# Substitutions in a nanobody designed against an acyl-CoA thioesterase

The target, an acyl-CoA thioesterase from Alphaproteobacteria: MQDVAADRQTDRADVTERADLVLPGQANHYGTLFAGQALSLMASAAFTAASRHARHDMVLTGVDTLRLDAPVPVGSLFVTQARLQRRGRSSVTIAVTGICENPRSGHRTQVAQGQFRLVAVDPDGRPQPITDRSSADENP

The starting nanobody, numbered sequentially along its chain: QVQLVESGGGLVQAGGSLRLSCAASGSISRVLLMGWYRQAPGKQRELVAAIFSNGATEYADSVKGRFTLSRDNAKNTVYLQMNSLKPEDTAVYYCNVIASGIYWGQGTQVTVSS

Co-folded model of the target and the binder:
């Protein structure tokens, strides 16, 4: 019943969001977040969202349209928003948006994006079907 | 399943050198990033150096010019050559790989005595 009243809000309700304060140790000499750190945070968000959706171990099989478009200064929040974009039999595509947020004003600017493809795997590392949480309750 | 094994840490005098290595057990595919982080007691973990799939590198400013990251793709191994070590470099160093999964090593202690 989780999706009965939903329209486009259901997709947004599956958003995994995390905010991380950018500290000097995470930044280059220009005072902006290292790209490697940003990618690590985005990948973590993708794995988290995929794992919550699938409730299986997930393996990354590809990353598309990865862009780190603008700097994130020390003292800003780097916010990752990860959402399910597409679901296959054993796979999901997670769209991750990186956002620079001014912690004082709350102003947000999108500064990164990427699409992460993950596959649900069994303990032997072989692909296995993802059970839809809504459909699982109705399953024979 | 992939496990990361760090080696090469230890105790060294200031001005000395150490070479860290991180070897993946098993096959890694789809490597996006390999690198090193460090964490001193009571401090947050910080990026030291990273190498991207396209060969681009990043270094923390505090280590630039002293530390050199390199990768042996055939062995799925990343190395960190640490020269001109300072007491401020004392920390546990962690290998990180973002690939088919997100993998972290258990850490190796580096202690630089004055």

All structures and binding effects described here were predicted by computation, and none was measured.

## Step 1: S100N

The CDR3 substitution S100N was predicted to stabilize the complex. Serine and asparagine both made a backbone-to-backbone hydrogen bond with L60, in a strand of the target, so that bond did not account for the difference. The new contact lay elsewhere, where the binder's R30 packed against target T61. Asparagine may have helped indirectly, by adjusting how the loops sat against the strand. This variant became the baseline.

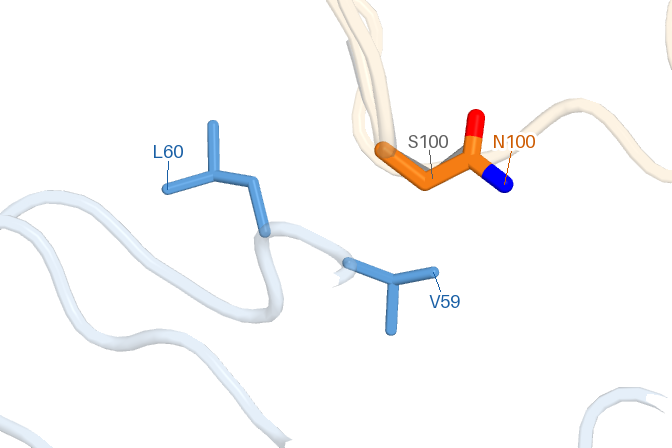
S100N beside target V59 and L60, with the old side chain in gray, the new one in orange and target residues in blue. In every panel, a dashed line is a polar contact in that particular model; a bond that most other predictions lack is treated as absent in the text.

## Step 2: L33V

With L33V in CDR1, predicted affinity decreased sharply. Leucine had packed against G36 and L39 in a target helix, whereas the valine variant could not be placed on the target with confidence. Valine is also hydrophobic, but it is shorter and branches closer to the backbone. It probably could not reach across the space beside G36, which has no side chain to meet it. L33 was retained.

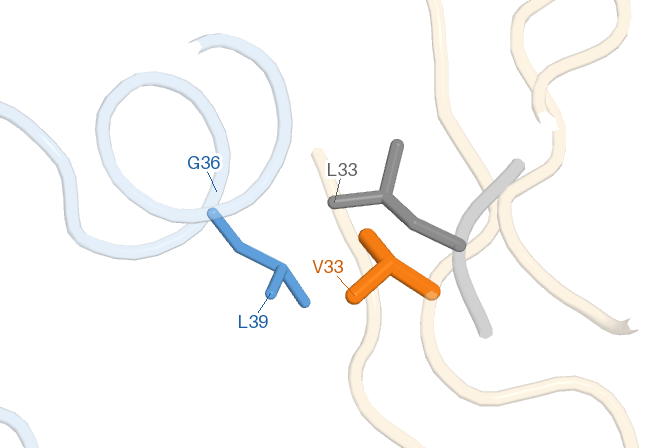
L33V with target G36 and L39.

## Step 3: L32Y, N100D and G101P

Together, L32Y in CDR1 and N100D and G101P in CDR3 were predicted to be very harmful. In the baseline, L32 had packed against target L60 and V63, N100 had bonded to the L60 backbone, and G101 had grazed target F47. The variant had no reliable binding pose. Aspartate added a charge, and proline restricted the backbone next to a hydrogen-bonding residue. Either might have disturbed CDR3, but this step could not separate the three substitutions, and none was kept.

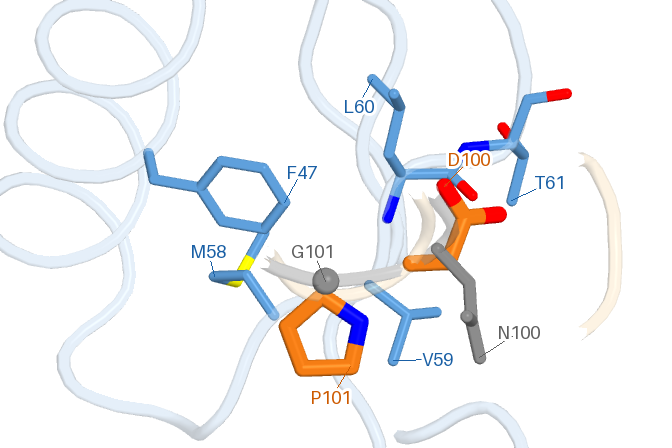
N100D and G101P laid onto the baseline pose, near target F47 and M58 to T61.

## Step 4: N96H

Predicted affinity increased with N96H, at the base of CDR3. Asparagine had made no consistent contact with the target, but histidine formed a hydrogen bond with S40 on the target helix. The binder's nearby I98 also gained packing against target L39. The imidazole ring extends slightly farther than the asparagine amide, which plausibly brought a hydrogen-bonding nitrogen within reach of the serine. H96 joined N100 in the baseline.

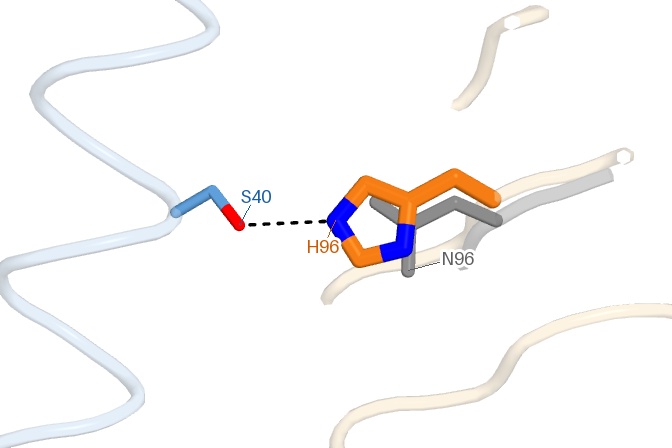
N96H with target S40.

## Step 5: L32Y

Made alone, L32Y was predicted to be harmless, though it offered no clear benefit. In this baseline, leucine packed only against target V63. The larger tyrosine covered target L60, G62 and V63, and the binder's I98 gained contact with target A43. However, the binder's R30 lost both its packing against target T61 and a hydrogen bond to that residue's backbone, so gains and losses may have cancelled.

The baseline was unchanged. Tolerance of tyrosine here suggested that the loss in step 3 had involved the CDR3 substitutions, although that earlier variant had also lacked H96.

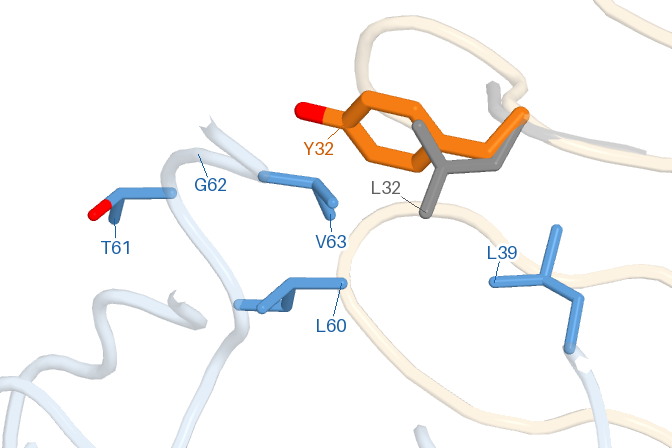
L32Y with target L39 and the stretch from L60 to V63.

## Step 6: F52I

The CDR2 substitution F52I left predicted affinity about the same. Phenylalanine had packed against A35, G36 and L39 of the target helix, and the smaller isoleucine kept A35 and G36 but no longer reached L39. An aromatic ring therefore seemed unnecessary, provided that a nonpolar side chain still covered the start of the helix. The baseline kept F52.

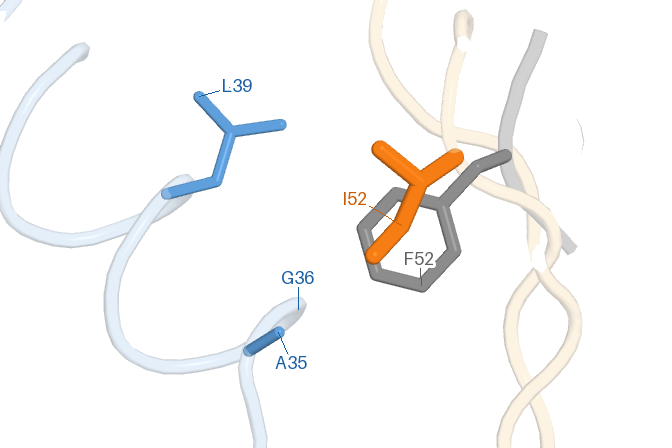
F52I with target A35, G36 and L39.

## Step 7: I98P

I98P, in CDR3, was predicted to destabilize the complex severely. Isoleucine had lain against target L39 and S40, and with proline the model found no dependable arrangement of the two proteins. Proline offers less outward reach, lacks a backbone NH and constrains the chain. It may thus have both removed packing and distorted the stretch that carried H96 and N100. I98 stayed.

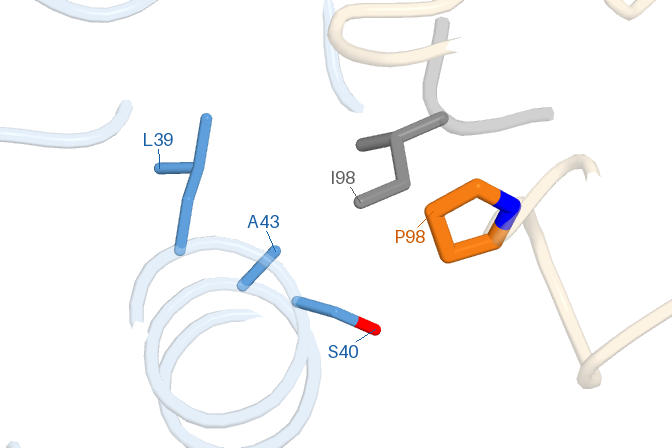
I98P with target L39, S40 and A43.

## Step 8: I102L

Exchanging one isomer for another, I102L in CDR3 was predicted to be harmless but no improvement. Both side chains packed against A43, S44 and F47, farther along the target helix. This patch apparently accepted a medium-sized hydrophobic group with either branching pattern. The substitution was not carried forward.

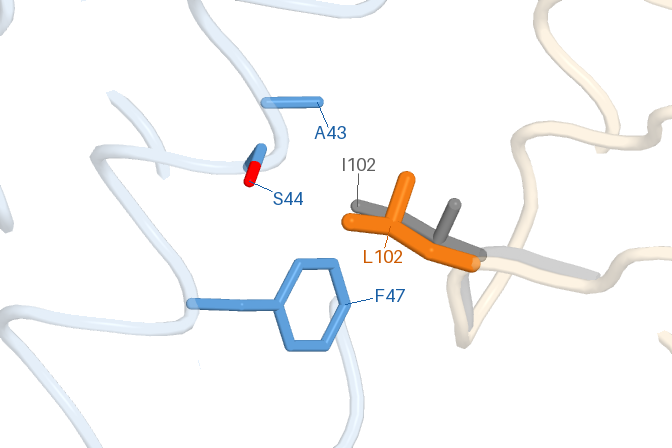
I102L with target A43, S44 and F47.

## Step 9: A99L

Predicted affinity decreased when A99L was introduced into CDR3. Alanine had made only glancing contact with target L60, and leucine did no more despite its size. Elsewhere, the binder's I98 gained packing against target A43, while its R30 lost packing against target T61. The extra bulk may have shifted the neighboring loops without finding a target surface of its own. Alanine was retained.

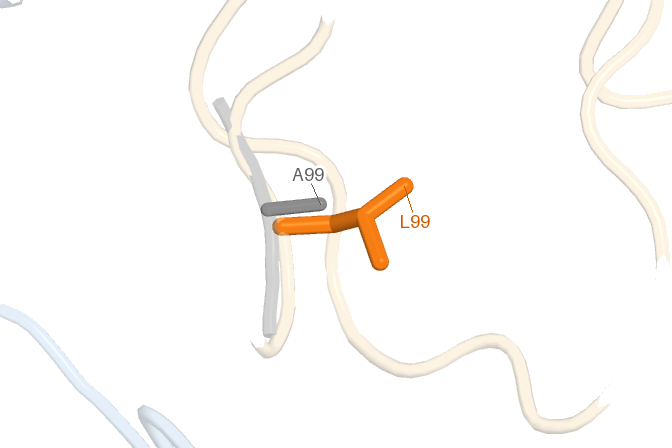
A99L, with no target residue close enough to be drawn.

## Step 10: L32I, L33E and Y59F

The combination of L32I and L33E in CDR1 with Y59F in CDR2 was predicted to destabilize the complex greatly. Previously, L32 had packed against target V63, L33 had covered target G36 and L39, and Y59 had just brushed target F34. No credible pose emerged for the variant. L33E was a reasonable suspect, because it put a charge into a nonpolar contact already shown to be sensitive, but its effect was not isolated. All three were discarded.

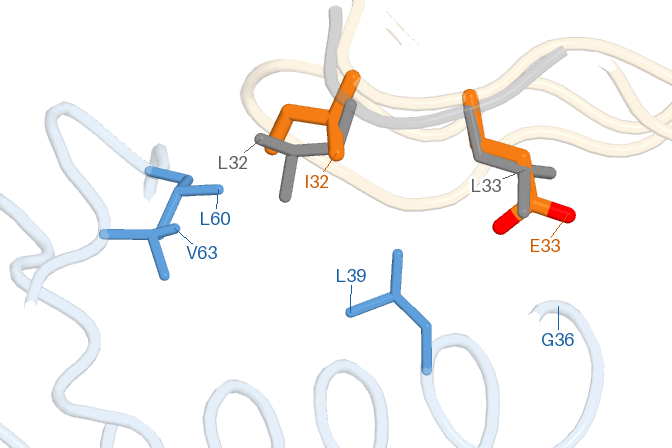
L32I and L33E laid onto the baseline pose, with target G36, L39, L60 and V63.

## Step 11: A99Y

A99Y was predicted to be harmful. Like alanine, tyrosine made only marginal contact with target L60, and the binder's R30 again lost its packing against target T61. That loss was probably not the whole explanation, since it had been tolerated in step 5. With both an aliphatic and an aromatic replacement faring worse, position 99 appeared to suit a small residue, and A99 remained.

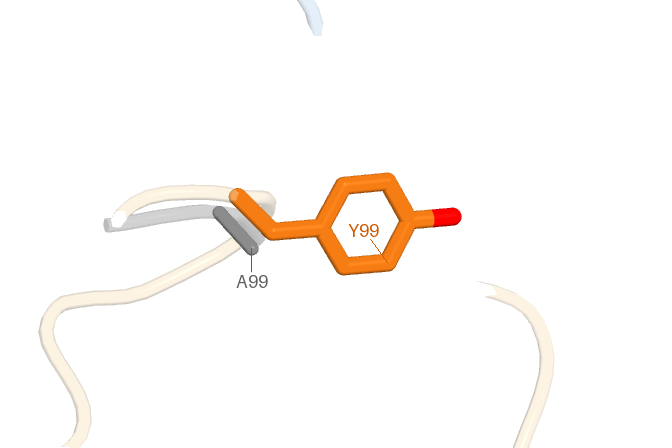
A99Y, with no target residue near enough to appear.

## Step 12: L32Y, F52I and S53R

Combining L32Y in CDR1 with F52I and S53R in CDR2 was predicted to stabilize the complex. Where leucine had touched only target V63, tyrosine packed against L60, G62 and V63 and also formed a hydrogen bond with the V63 backbone. I52 kept target A35 and G36 while giving up L39. Neither serine nor arginine at position 53 made a lasting target contact.

Elsewhere, the binder's framework residue L47 gained a backbone-to-backbone hydrogen bond with target G25, and I98 packed against target A43. The binder's R30 lost its packing and hydrogen bond with target T61.

L32Y and F52I had each been neutral alone, and S53R had not been tested separately, so the gain could be credited only to the set. A small shift in the binder's seating may have allowed the new hydrogen bonds. All three substitutions entered the baseline.

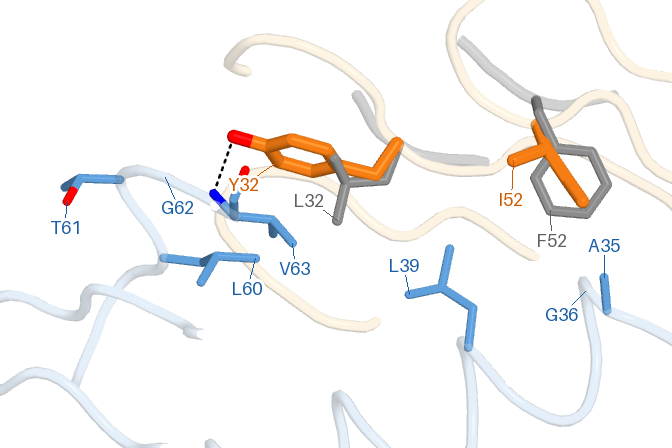
L32Y and F52I with target A35, G36, L39 and L60 to V63.

## Step 13: V31I, A56G and H96N

Predicted affinity decreased steeply with V31I in CDR1, A56G in CDR2 and the reversion H96N in CDR3. Positions 31 and 56 had no persistent target contact before or after. At position 96, the hydrogen bond from histidine to target S40 gave way to a faint touch from asparagine. This mirrored step 4 and made H96N the likeliest cause, although indirect effects of the other two could not be excluded. The baseline stood.

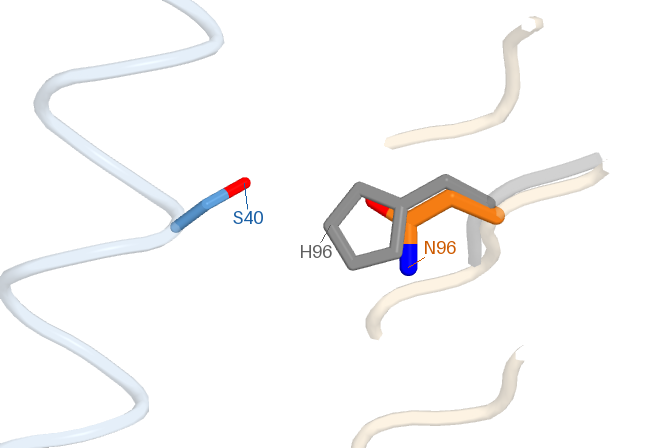
H96N with target S40.

## Step 14: V31I

On its own, V31I was predicted to be harmless, with no appreciable gain. Neither valine nor isoleucine engaged the target consistently, so the additional carbon presumably had little to influence. This argued against V31I alone as the cause of the loss in step 13. The baseline kept V31.

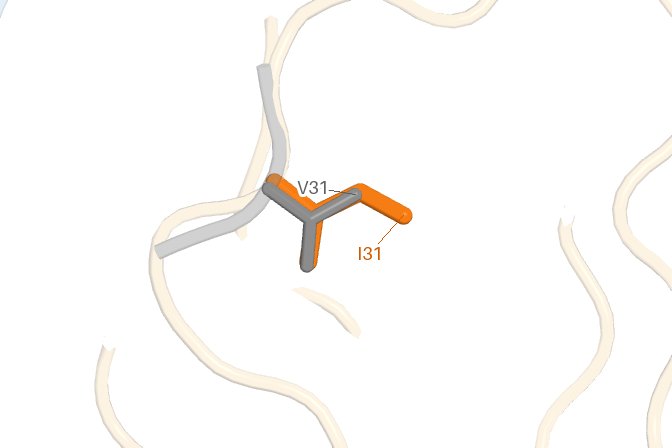
V31I, with no target residue within drawing distance.

## Step 15: E58L

In CDR2, E58L was predicted to be highly harmful. Glutamate had packed against target F34 and A35 and formed hydrogen bonds with the backbone of A35 and G36. The leucine variant lacked a trustworthy pose. Backbone NH groups at the start of a helix have no partners within the helix, and a carboxylate is well suited to cap them. Leucine could supply nonpolar surface but could not accept these bonds, which probably explained the result. E58 was retained.

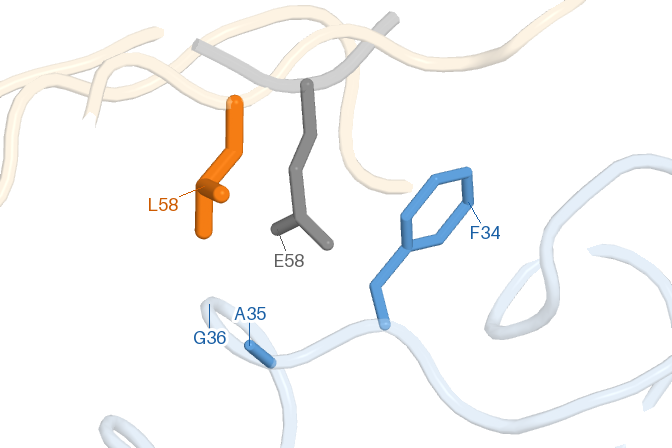
E58L with target F34, A35 and G36.

## Step 16: R53H, E58W and I102R

R53H and E58W in CDR2, together with I102R in CDR3, were predicted to destabilize the complex strongly. R53 had held no regular target contact, E58 had bonded to the backbone of target A35 and G36, and I102 had packed against target A43, S44 and F47. The variant's position on the target was uncertain. Losing the carboxylate at position 58 might have sufficed, given step 15, but a charged arginine beside target F47 could also have contributed. None was adopted.

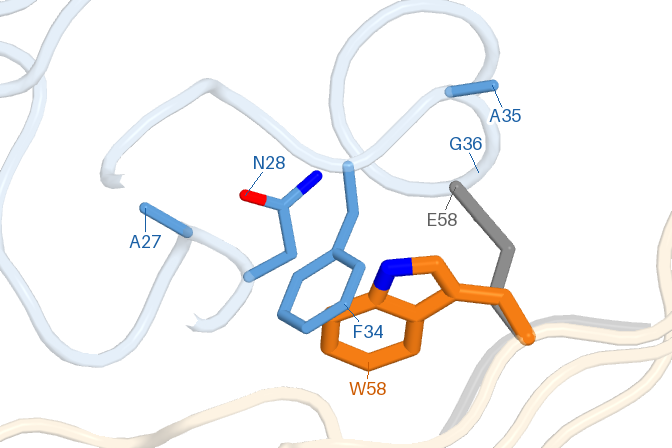
E58W laid onto the baseline pose, with target A27, N28, F34, A35 and G36.

## Step 17: A56G

Predicted affinity was essentially unchanged by A56G alone. Neither residue made a sustained target contact, and new packing between the binder's L47 and target G36 brought no evident advantage. The baseline kept A56. Since V31I and A56G were each harmless on this baseline, the loss in step 13 was best attributed to H96N, though a combined effect remained possible.

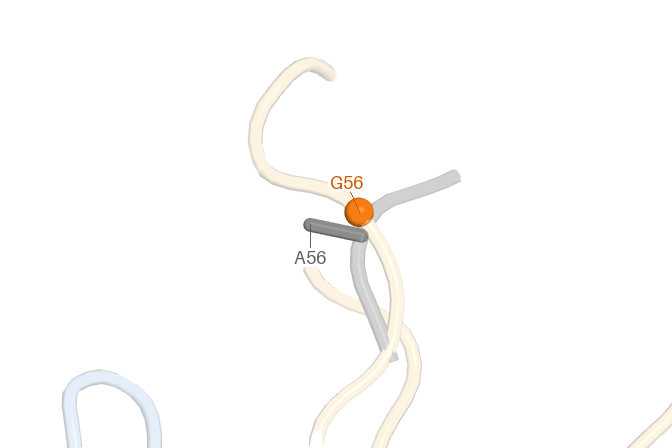
A56G, with no target residue close enough to be shown.

## Step 18: I52Y

I52Y, in CDR2, was predicted to destabilize the complex markedly. Tyrosine preserved the packing against target A35 and G36 and even added a hydrogen bond to the G36 backbone, so the contacts did not explain the decline. Ring size alone was also an unlikely cause, because phenylalanine had served in earlier baselines. The hydroxyl may have been costly to bury, or may have interfered with the binder's E58 at the same helix end. I52 was retained.

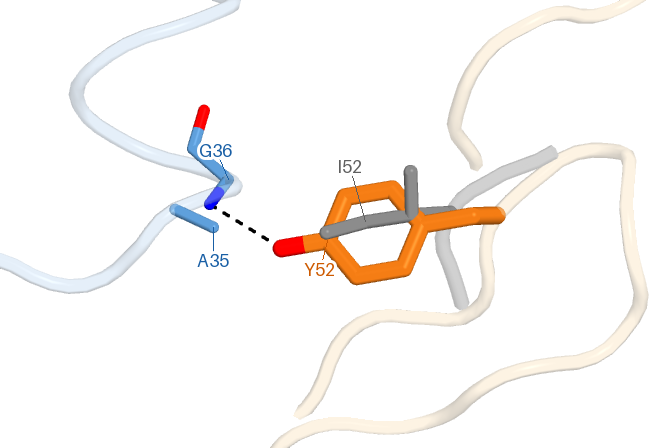
I52Y with target A35 and G36.

## The final design

The best design was the baseline from step 12, which carried L32Y, F52I, S53R, N96H and S100N. Its predicted affinity was far higher than that of the starting nanobody, and its interface was modelled with confidence.

Its sequence: QVQLVESGGGLVQAGGSLRLSCAASGSISRVYLMGWYRQAPGKQRELVAAIIRNGATEYADSVKGRFTLSRDNAKNTVYLQMNSLKPEDTAVYYCHVIANGIYWGQGTQVTVSS

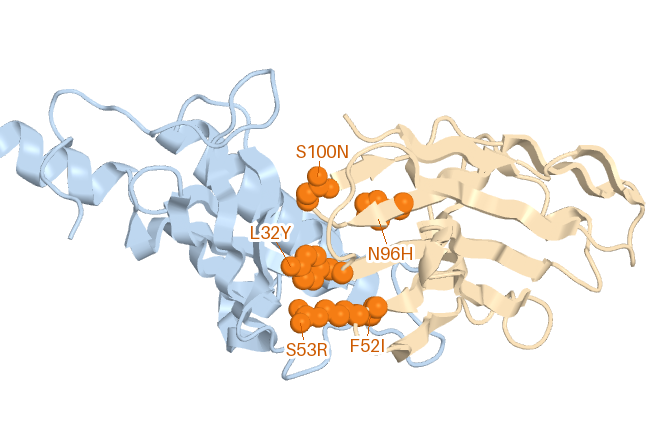
The final complex, with the target in pale blue, the binder in pale orange and the side chains that differ from the start as orange spheres.

## What the target wanted from a binder

The predictions favored a binder that followed the target helix from A35 to F47. At the start of the helix, they favored glutamate at binder position 58 to accept backbone hydrogen bonds, leucine at 33 to reach G36 and L39, and nonpolar isoleucine or phenylalanine at 52. Farther along, they favored histidine at 96 to bond with S40, isoleucine at 98 against L39, S40 and A43, and isoleucine or leucine at 102 against A43, S44 and F47.

Along the target strand, asparagine was preferred to serine at binder position 100, whose backbone paired with L60. Tyrosine at 32 covered L60, G62 and V63, but was predicted to help only in company with I52 and R53. The binder's framework residues Y37, Q44, E46, L47 and D61 completed the interface against target Q37, L23, G25, F34 and H29, although their preferences were not tested.

The predictions argued against shortening L33, removing the carboxylate of E58, returning position 96 to asparagine, placing proline at 98, enlarging A99 or putting tyrosine at 52. They favored preserving the reach and polarity of the side chains along the helix over simply adding bulk or another contact.